# Shaping a minibinder against a CarD family regulator

A methionine on one of the target's strands reaches toward the binder's first helix, where several side chains gather around it. The target is a bacterial CarD family transcriptional regulator, possibly a single domain of it, and the binder is a 74-residue miniprotein.

Target sequence: MFQIGQMAVYPAHGVGIIESIQEREMGGSPQRFYIMRLLDNDMIIMIPTTNARNIGLRNVIDTTSVPQVYEILSLRPLRLNNQTWNRRYRDYMDKIKTGSPFRVAEVLRDLTLLKTEKELSFGERKMLDTAKNLLVRELSLVNNKKEDEIEAHLQELLGQEEVPRPS

Starting binder sequence: MSEQDRAILQELLDRLVAAQEQPDPDNVESVEPGPDGNDLYFVITIVRGDRELQREYLERNREGIAILRRALAQ

Modelled complex:
């Protein structure tokens, strides 16, 4: 259960604040919603309280999980180009929609590495920016550091030519 | 699908159709399925102030309408 005033993360949209819990009639019956305001823009998301977990609303990650995010960004898995762009785009979108910072980190890493090899399409660039903004904003909040500082650290991890880990 | 769930989805569909016909220039309302594509888990998003973002969400509503119609048709 989320409390009023709490920060939370909604998949693909990022960090917001639970400003209130409101009841609205819908389909002839009362429905309760978390009213969440996103930090980055003027969007309000109304999330049914009974389905918040299934929808993927979660707490901001714990500081103890941050090293795992950085580890993922440092990995250089073997990439086999045996998928069409449409299938790869769908896989990236699916990862972002999970709301998992670890899966978002995989998308950011893969697209950043792809950018060093080829020009990114408009869709790929938008997806890279989305993944980057999602991670930078959450990590900035968790570590209590400026977004520029977080972004510089992520670029350092993504620029490494480390030995790939198997798996 | 329960009768209550059907009533909720029908109201969401009616709201999206109305919004396509007469968009509120100050507050664009959008409905999207939950992260795993389950049609019974909808989130209502209100986009304010940013006309380009509002236009993007109105375009997404066309897909939402198709999803809701499919769910209601069973």
């Amino acid at each position: 259960m989320f409390q009023i005033g709490q920060m939370a993360v909604y998949p693909a949209h990022g960090v917001g604040i639970i400003e209130s819990i409101q009841e609205r009639e819908m389909g002839g019956s009362p429905q309760r919603f978390y009213i969440m305001r996103l930090l980055d823009n003027d969007m309000i998301i109304m999330i049914p309280t009974t389905n918040a977990r299934n929808i993927g609303l979660r707490n901001v990650i714990d500081t103890t999980s941050v090293p795992q995010v950085y580890e993922i960004l440092s990995l250089r898995p073997l990439r086999l180009n045996n998928q069409t762009w449409n299938r790869r785009y769908r896989d990236y979108m699916d990862k972002i929609k999970t709301g998992s910072p670890f899966r978002v980190a995989e998308v950011l890493r893969d697209l950043t590495l792809l950018k060093t090899e080829k020009e990114l399409s408009f869709g790929e660039r938008k997806m890279l920016d989305t993944a980057k903004n999602l991670l930078v904003r959450e990590l900035s909040l968790v570590n209590n550091k400026k977004e520029d500082e977080i972004e510089a650290h992520l670029q350092e991890l993504l620029g490494q030519e480390e030995v790939p880990r198997p798996s | 699908m329960s009768e209550q769930d059907r009533a909720i989805l029908q109201e969401l569909l009616d709201r999206l159709v109305a919004a396509q016909e007469q968009p509120d220039p100050d507050n664009v309302e959008s409905v999207e399925p939950g992260p795993d594509g389950n049609d019974l888990y909808f989130v209502i998003t209100i986009v304010r102030g940013d006309r380009e973002l509002q236009r993007e969400y109105l375009e997404r509503n066309r897909e939402g309408i198709a999803i809701l119609r499919r769910a209601l048709a069973q």

That methionine is the target's Met26. Nearby, the binder's second strand pairs with the target's backbone from Asp42 to Met46, and its second helix covers target Met43. Every verdict on binding here is computed from the interface of a predicted structure, with nothing measured.

## The second strand and the loop before it

What happens when the binder's second strand takes Val43 to Met and Ile44 to Tyr?

The pair is disfavored by the calculation. Binder Val43 sits among target Tyr10, Ile45 and Ile55, while binder Ile44 rests on target Phe33 and Met46. The variant has no reliable placement. The larger side chains may crowd these hydrophobic patches, but neither can be blamed alone.

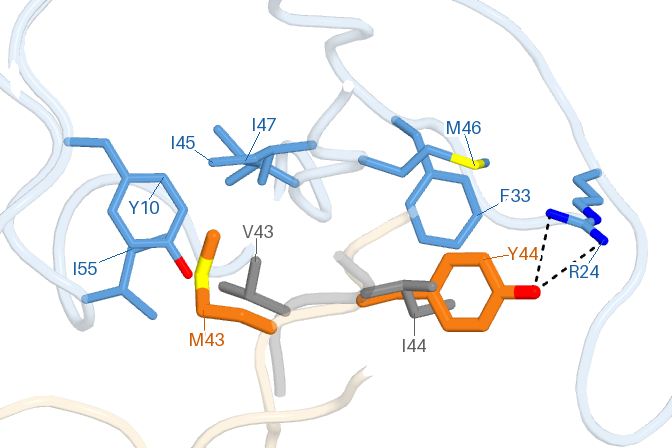
Val43 to Met and Ile44 to Tyr, with old side chains gray, new ones orange and target residues, including Tyr10, Phe33 and Met46, blue. Each close-up shows one of several predicted models, with close polar atoms joined by dashes; the text follows the consensus of the predictions, so the two can differ.

How does Phe42 to Leu fare in the binder's adjoining loop?

The calculation disfavors it relative to the starting design. Phe42 only grazes target Pro48 and Ile55, yet with leucine the binder's position becomes uncertain. Such light contacts do not explain the result.

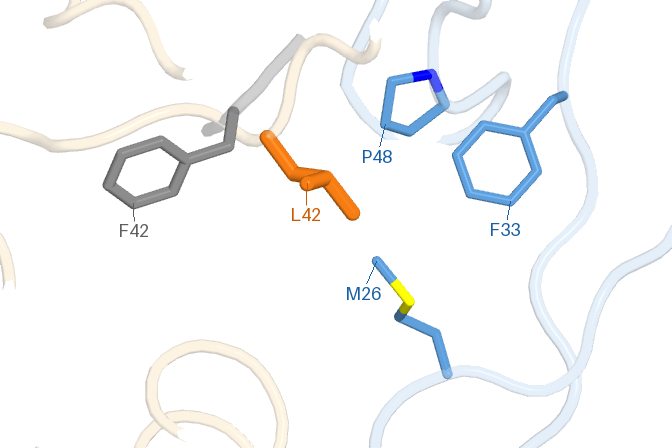
Phe42 to Leu beside target Met26, Phe33 and Pro48.

## The helices and the neighboring strand

What does Glu11 to Arg do in the binder's first helix?

This edit is disfavored. Glu11 lies against target Met26 and hydrogen-bonds to the backbone of target Gly27. The arginine variant cannot be placed with confidence, but a longer, positive side chain plausibly cannot replace a carboxylate as a hydrogen-bond acceptor.

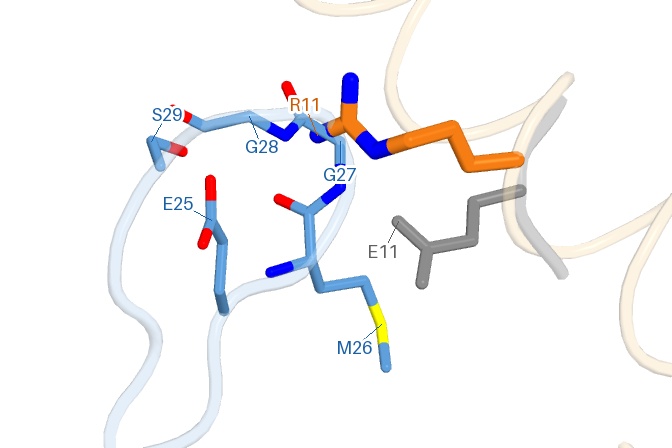
Glu11 to Arg, laid onto the earlier design's pose, near target Met26 and Gly27.

And Ile8 to Gln, in the same helix?

The calculation strongly disfavors it. Binder Ile8 touches target Met26 and Gln31, and no dependable complex emerges with glutamine. A polar amide is probably a poor substitute for a branched hydrocarbon beside the methionine.

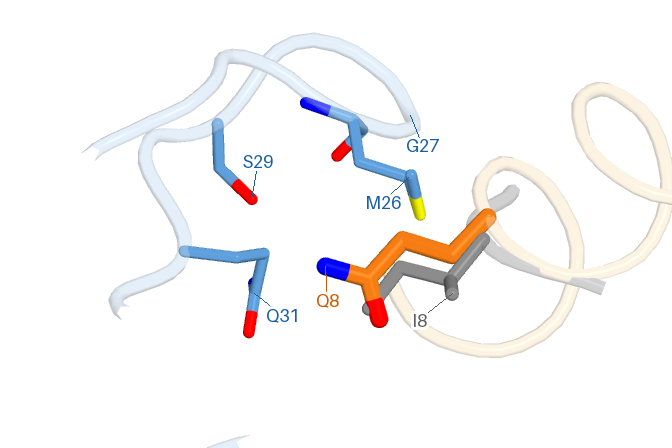
Ile8 to Gln, overlaid on the earlier pose, with target Met26 and Gln31.

What follows from Leu12 to Asp in the binder's first helix, together with Ile46 to Leu in its second strand?

This design is heavily disfavored. Binder Leu12 leans on target Met26, and binder Ile46 pairs its backbone with target Ile44. The new contacts are uncertain. A charge against methionine looks costlier than an exchange of hydrophobic isomers, though the edits are not tested separately.

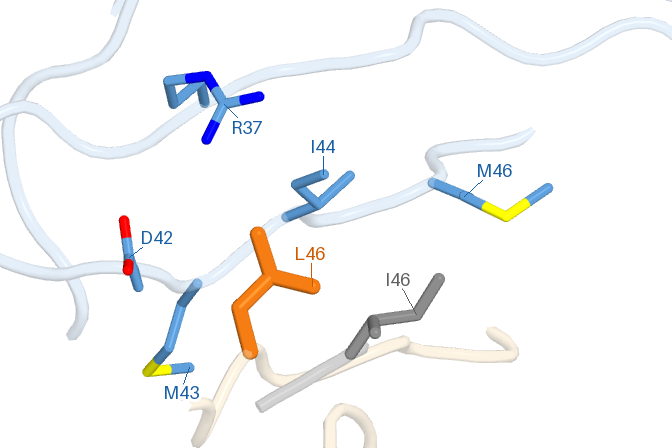
Ile46 to Leu, superimposed on the earlier pose, near target Ile44 and Met46.

How does the binder fare with an edit in each helix, Glu11 to Val and Tyr57 to Asp?

It is disfavored by a wide margin, and its placement is unreliable. Valine cannot make Glu11's side-chain hydrogen bond to target Gly27. Aspartate lacks the ring and reach with which Tyr57 covers target Met43 and hydrogen-bonds to target His13. Either loss could matter.

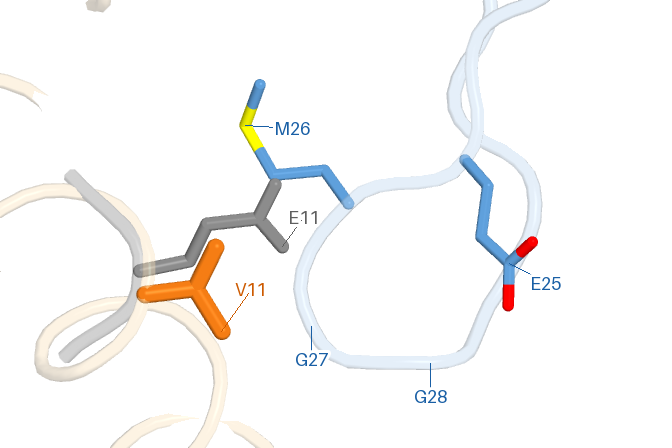
Glu11 to Val, laid onto the earlier pose, beside target Met26 and Gly27.

What about Ile44 to His in the binder's second strand?

The calculation strongly disfavors this single edit. The isoleucine lies on target Phe33 and Met46 and shares a backbone hydrogen bond with the latter. Histidine yields no trustworthy arrangement. Together with the earlier tyrosine design, this suggests that polar rings suit the patch less well than an aliphatic side chain.

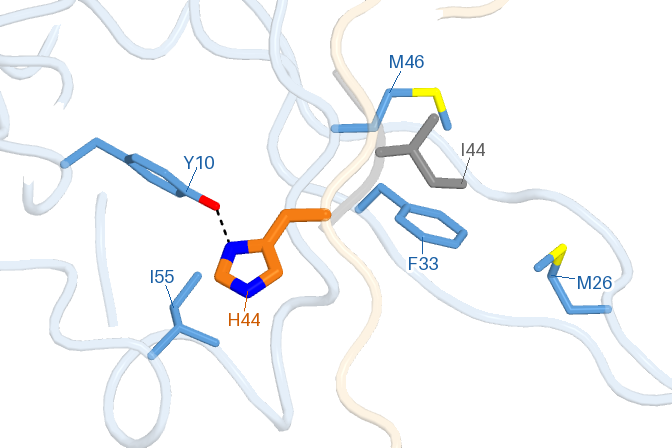
Ile44 to His among target Met26, Phe33 and Met46.

What is the effect of Glu56 to Phe in the binder's second helix?

It is sharply disfavored. Glu56 forms a salt bridge with target Lys126, which phenylalanine cannot do. With no firm model of the new complex, the lost charge pair is a likely cause, though an unconfirmed one.

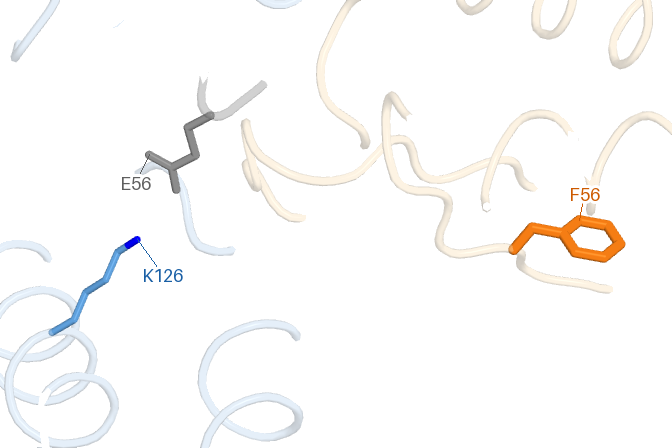
Glu56 to Phe, overlaid on the earlier pose, with target Lys126.

Where do Leu12 to Trp in the first helix and Arg48 to Leu in the second strand leave the binder?

The calculation disfavors the combination and leaves its position unsettled. Tryptophan may be too bulky for Leu12's place against target Met26. Binder Arg48 bonds to target Asp42 through its backbone, which leucine could also do, so that contact says little about the second edit.

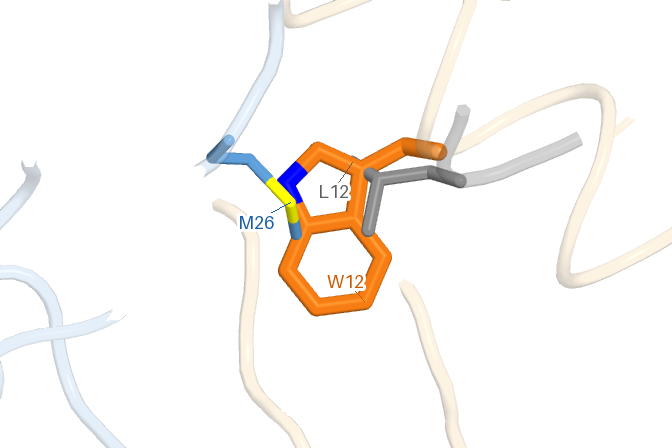
Leu12 to Trp next to target Met26.

What if Ala7 to Leu in the binder's first helix accompanies Ile44 to His in its strand?

The result is strongly disfavored. Small Ala7 fits against target Gly27, where leucine might lack room, but the variant's contacts are unresolved. The histidine alone already causes a large setback, so little can be concluded about the leucine.

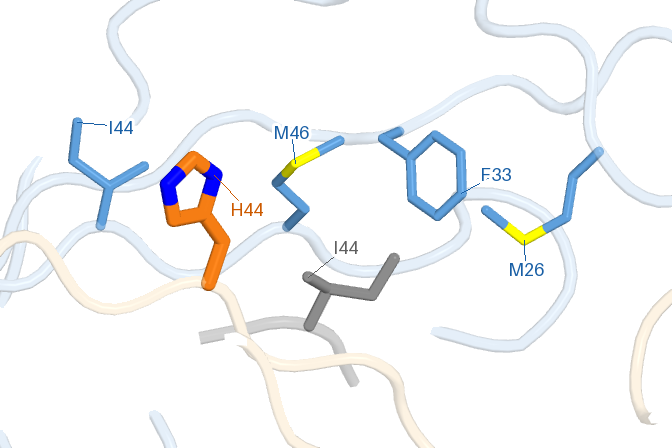
Ile44 to His, superimposed on the earlier pose, near target Phe33 and Met46.

How do Ala7 to Gln and Tyr57 to Phe, in the binder's two helices, compare with the start?

They are disfavored, so the starting sequence remains the best design so far. Glutamine adds bulk beside target Gly27. Phenylalanine keeps a ring for target Met43 but drops the hydroxyl that can bond to target His13. Either could contribute, and no convincing complex is available to inspect.

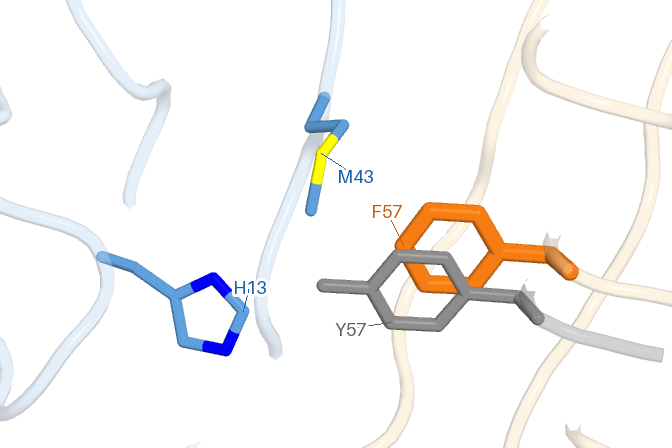
Tyr57 to Phe with target His13 and Met43.

## The loop, the first helix and the strand pairing

What comes of Glu11 to Asp in the binder's first helix with Tyr41 to Asn in its loop?

This design is favored by the calculation, and both edits are carried forward. Asp11 keeps the contact with target Met26 and the hydrogen bond to Gly27, consistent with a carboxylate suiting this spot. Binder Tyr41 lies across target Asn51, Asn54 and Ile55 and bonds to Asn54, whereas the smaller Asn41 bonds to Asn51 and still touches Ile55. Elsewhere, binder Arg15 gains a hydrogen bond to the backbone of target Glu25, and binder Ile44 reaches target Met26. Neither edit can take the credit alone.

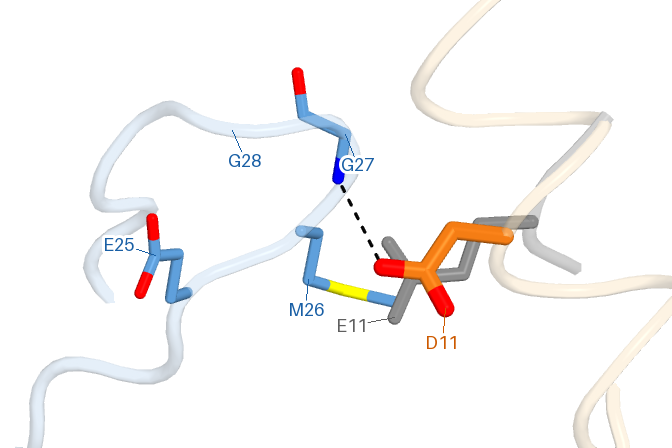
Glu11 to Asp beside target Glu25, Met26 and Gly27.

On that background, what do Phe42 to Tyr in the binder's loop and Ile46 to Glu in its strand bring?

The calculation disfavors them against the best design so far. Tyr42 keeps the contact that Phe42 now makes with target Phe33 and adds target Pro48. Glu46 retains the backbone bond to target Ile44 and forms a salt bridge with target Arg24, but gives up isoleucine's contact with target Met46. Binder Arg15 also loses its bond to target Glu25. A new salt bridge does not guarantee a better design.

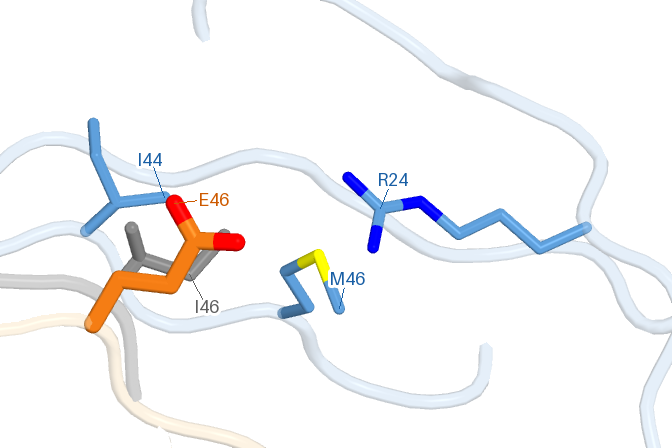
Ile46 to Glu with target Arg24, Ile44 and Met46.

What does the binder's Phe42 to Tyr do by itself?

It is favored and joins the best design so far. The ring rests on target Pro48 as well as Phe33, and the backbones of binder Tyr42 and Leu40 both hydrogen-bond to target Asn51, which binder Asn41 releases. Binder Glu32 switches its hydrogen bond from target His13 to Tyr10, and binder Arg15 trades its bond to target Glu25 for contact with Met26.

The gain may come from a better-seated loop, since Tyr42's new hydrogen bond uses its backbone. This result also points to Glu46 as the liability in the previous design.

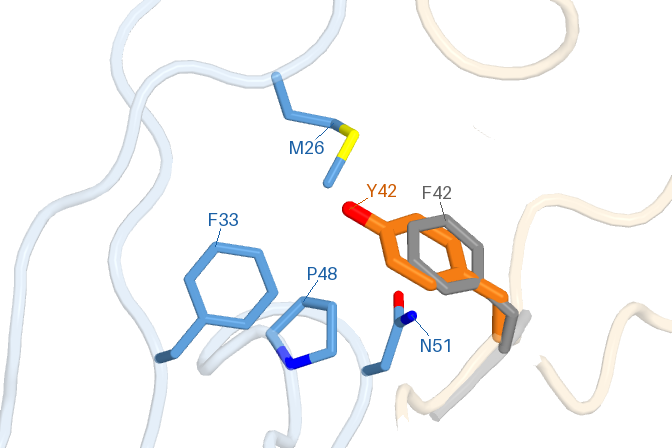
Phe42 to Tyr among target Phe33, Pro48 and Asn51.

How do Gln4 to Arg in the binder's first helix and Thr45 to Ile in its second strand turn out?

The calculation favors the pair, and both are kept. Gln4's hydrogen bond to target Ser29 disappears, with Arg4 only brushing Ser29 and Pro30. Binder Ile45 meets target Met43 and Ile45 as threonine does, keeping a strand-friendly branched shape without the polar hydroxyl. That may suit these hydrophobic neighbors, though the edits are not separated. Binder Glu32 regains its bond to target His13, and binder Arg48 settles against target Asp42 with a backbone hydrogen bond, while binder Arg15 leaves target Met26.

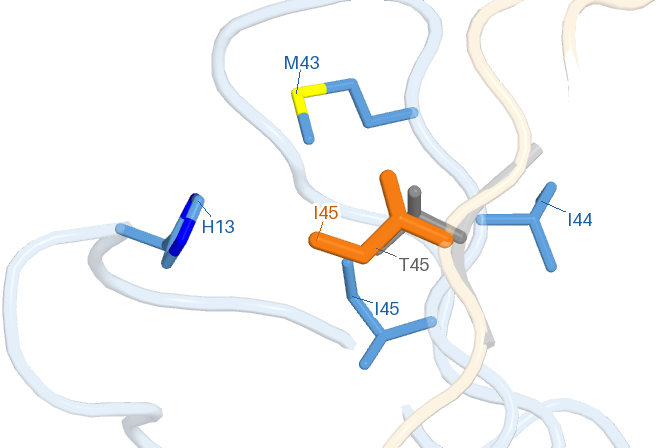
Thr45 to Ile near target His13, Met43 and Ile45.

What results from Tyr42 to Met in the binder's loop with Ile46 to Glu in its strand?

This design is strongly disfavored, and neither edit is kept. In the best design so far, Tyr42 touches target Met26 and Pro48 and bonds through its backbone to Asn51, whereas Met42 merely skims Pro48. Glu46 keeps its backbone pairing but loses target Met46, this time without a salt bridge. Hydrogen bonds from binder Glu32, Leu40 and Asn41 to target Tyr10, Asn51 and Asn54, respectively, also vanish. Added contacts along the binder's first helix apparently do not compensate.

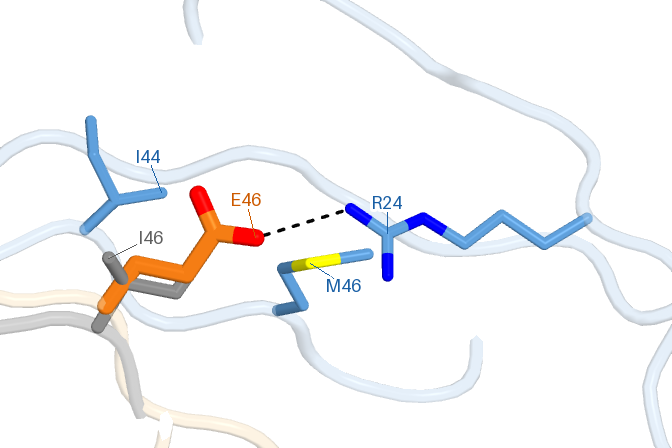
Ile46 to Glu beside target Arg24, Ile44 and Met46.

## The whole interface

The best design overall carries Gln4 to Arg, Glu11 to Asp, Tyr41 to Asn, Phe42 to Tyr and Thr45 to Ile, and the calculation strongly favors it over the start.

Final binder sequence: MSERDRAILQDLLDRLVAAQEQPDPDNVESVEPGPDGNDLNYVIIIVRGDRELQREYLERNREGIAILRRALAQ

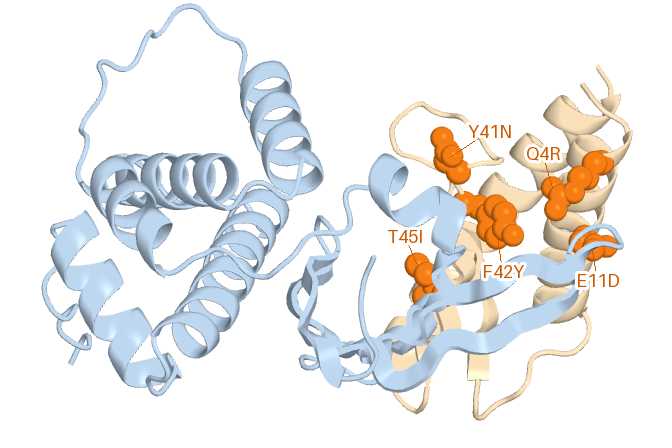
The final complex, with the target pale blue, the binder pale orange and the side chains that differ from the start as orange spheres.

The predictions favor a binder strand that pairs with the target's backbone and carries branched hydrophobic side chains at positions 43 to 46. These cover target Tyr10, Phe33, Met43, Ile45 and Met46. In the binder's preceding loop, they favor tyrosine at 42, with backbone hydrogen bonds to target Asn51. Asparagine at 41 is favored in company with aspartate at 11.

Around target Met26 and Gly27, the favored binder helix has alanine at 7, aliphatic residues at 8 and 12, and a carboxylate at 11. Binder Leu53 and Tyr57 cover target Met43, and binder Glu32 bonds to target Tyr10 and His13. Binder Ile8 and Glu56 both look worth keeping, although their starting contacts do not appear in the final interface.

On the evidence of single edits, the predictions argue against glutamine at binder position 8, arginine at 11, leucine at 42, histidine at 44 and phenylalanine at 56. They also disfavor both designs with glutamate at 46, even the one in which it gains a salt bridge.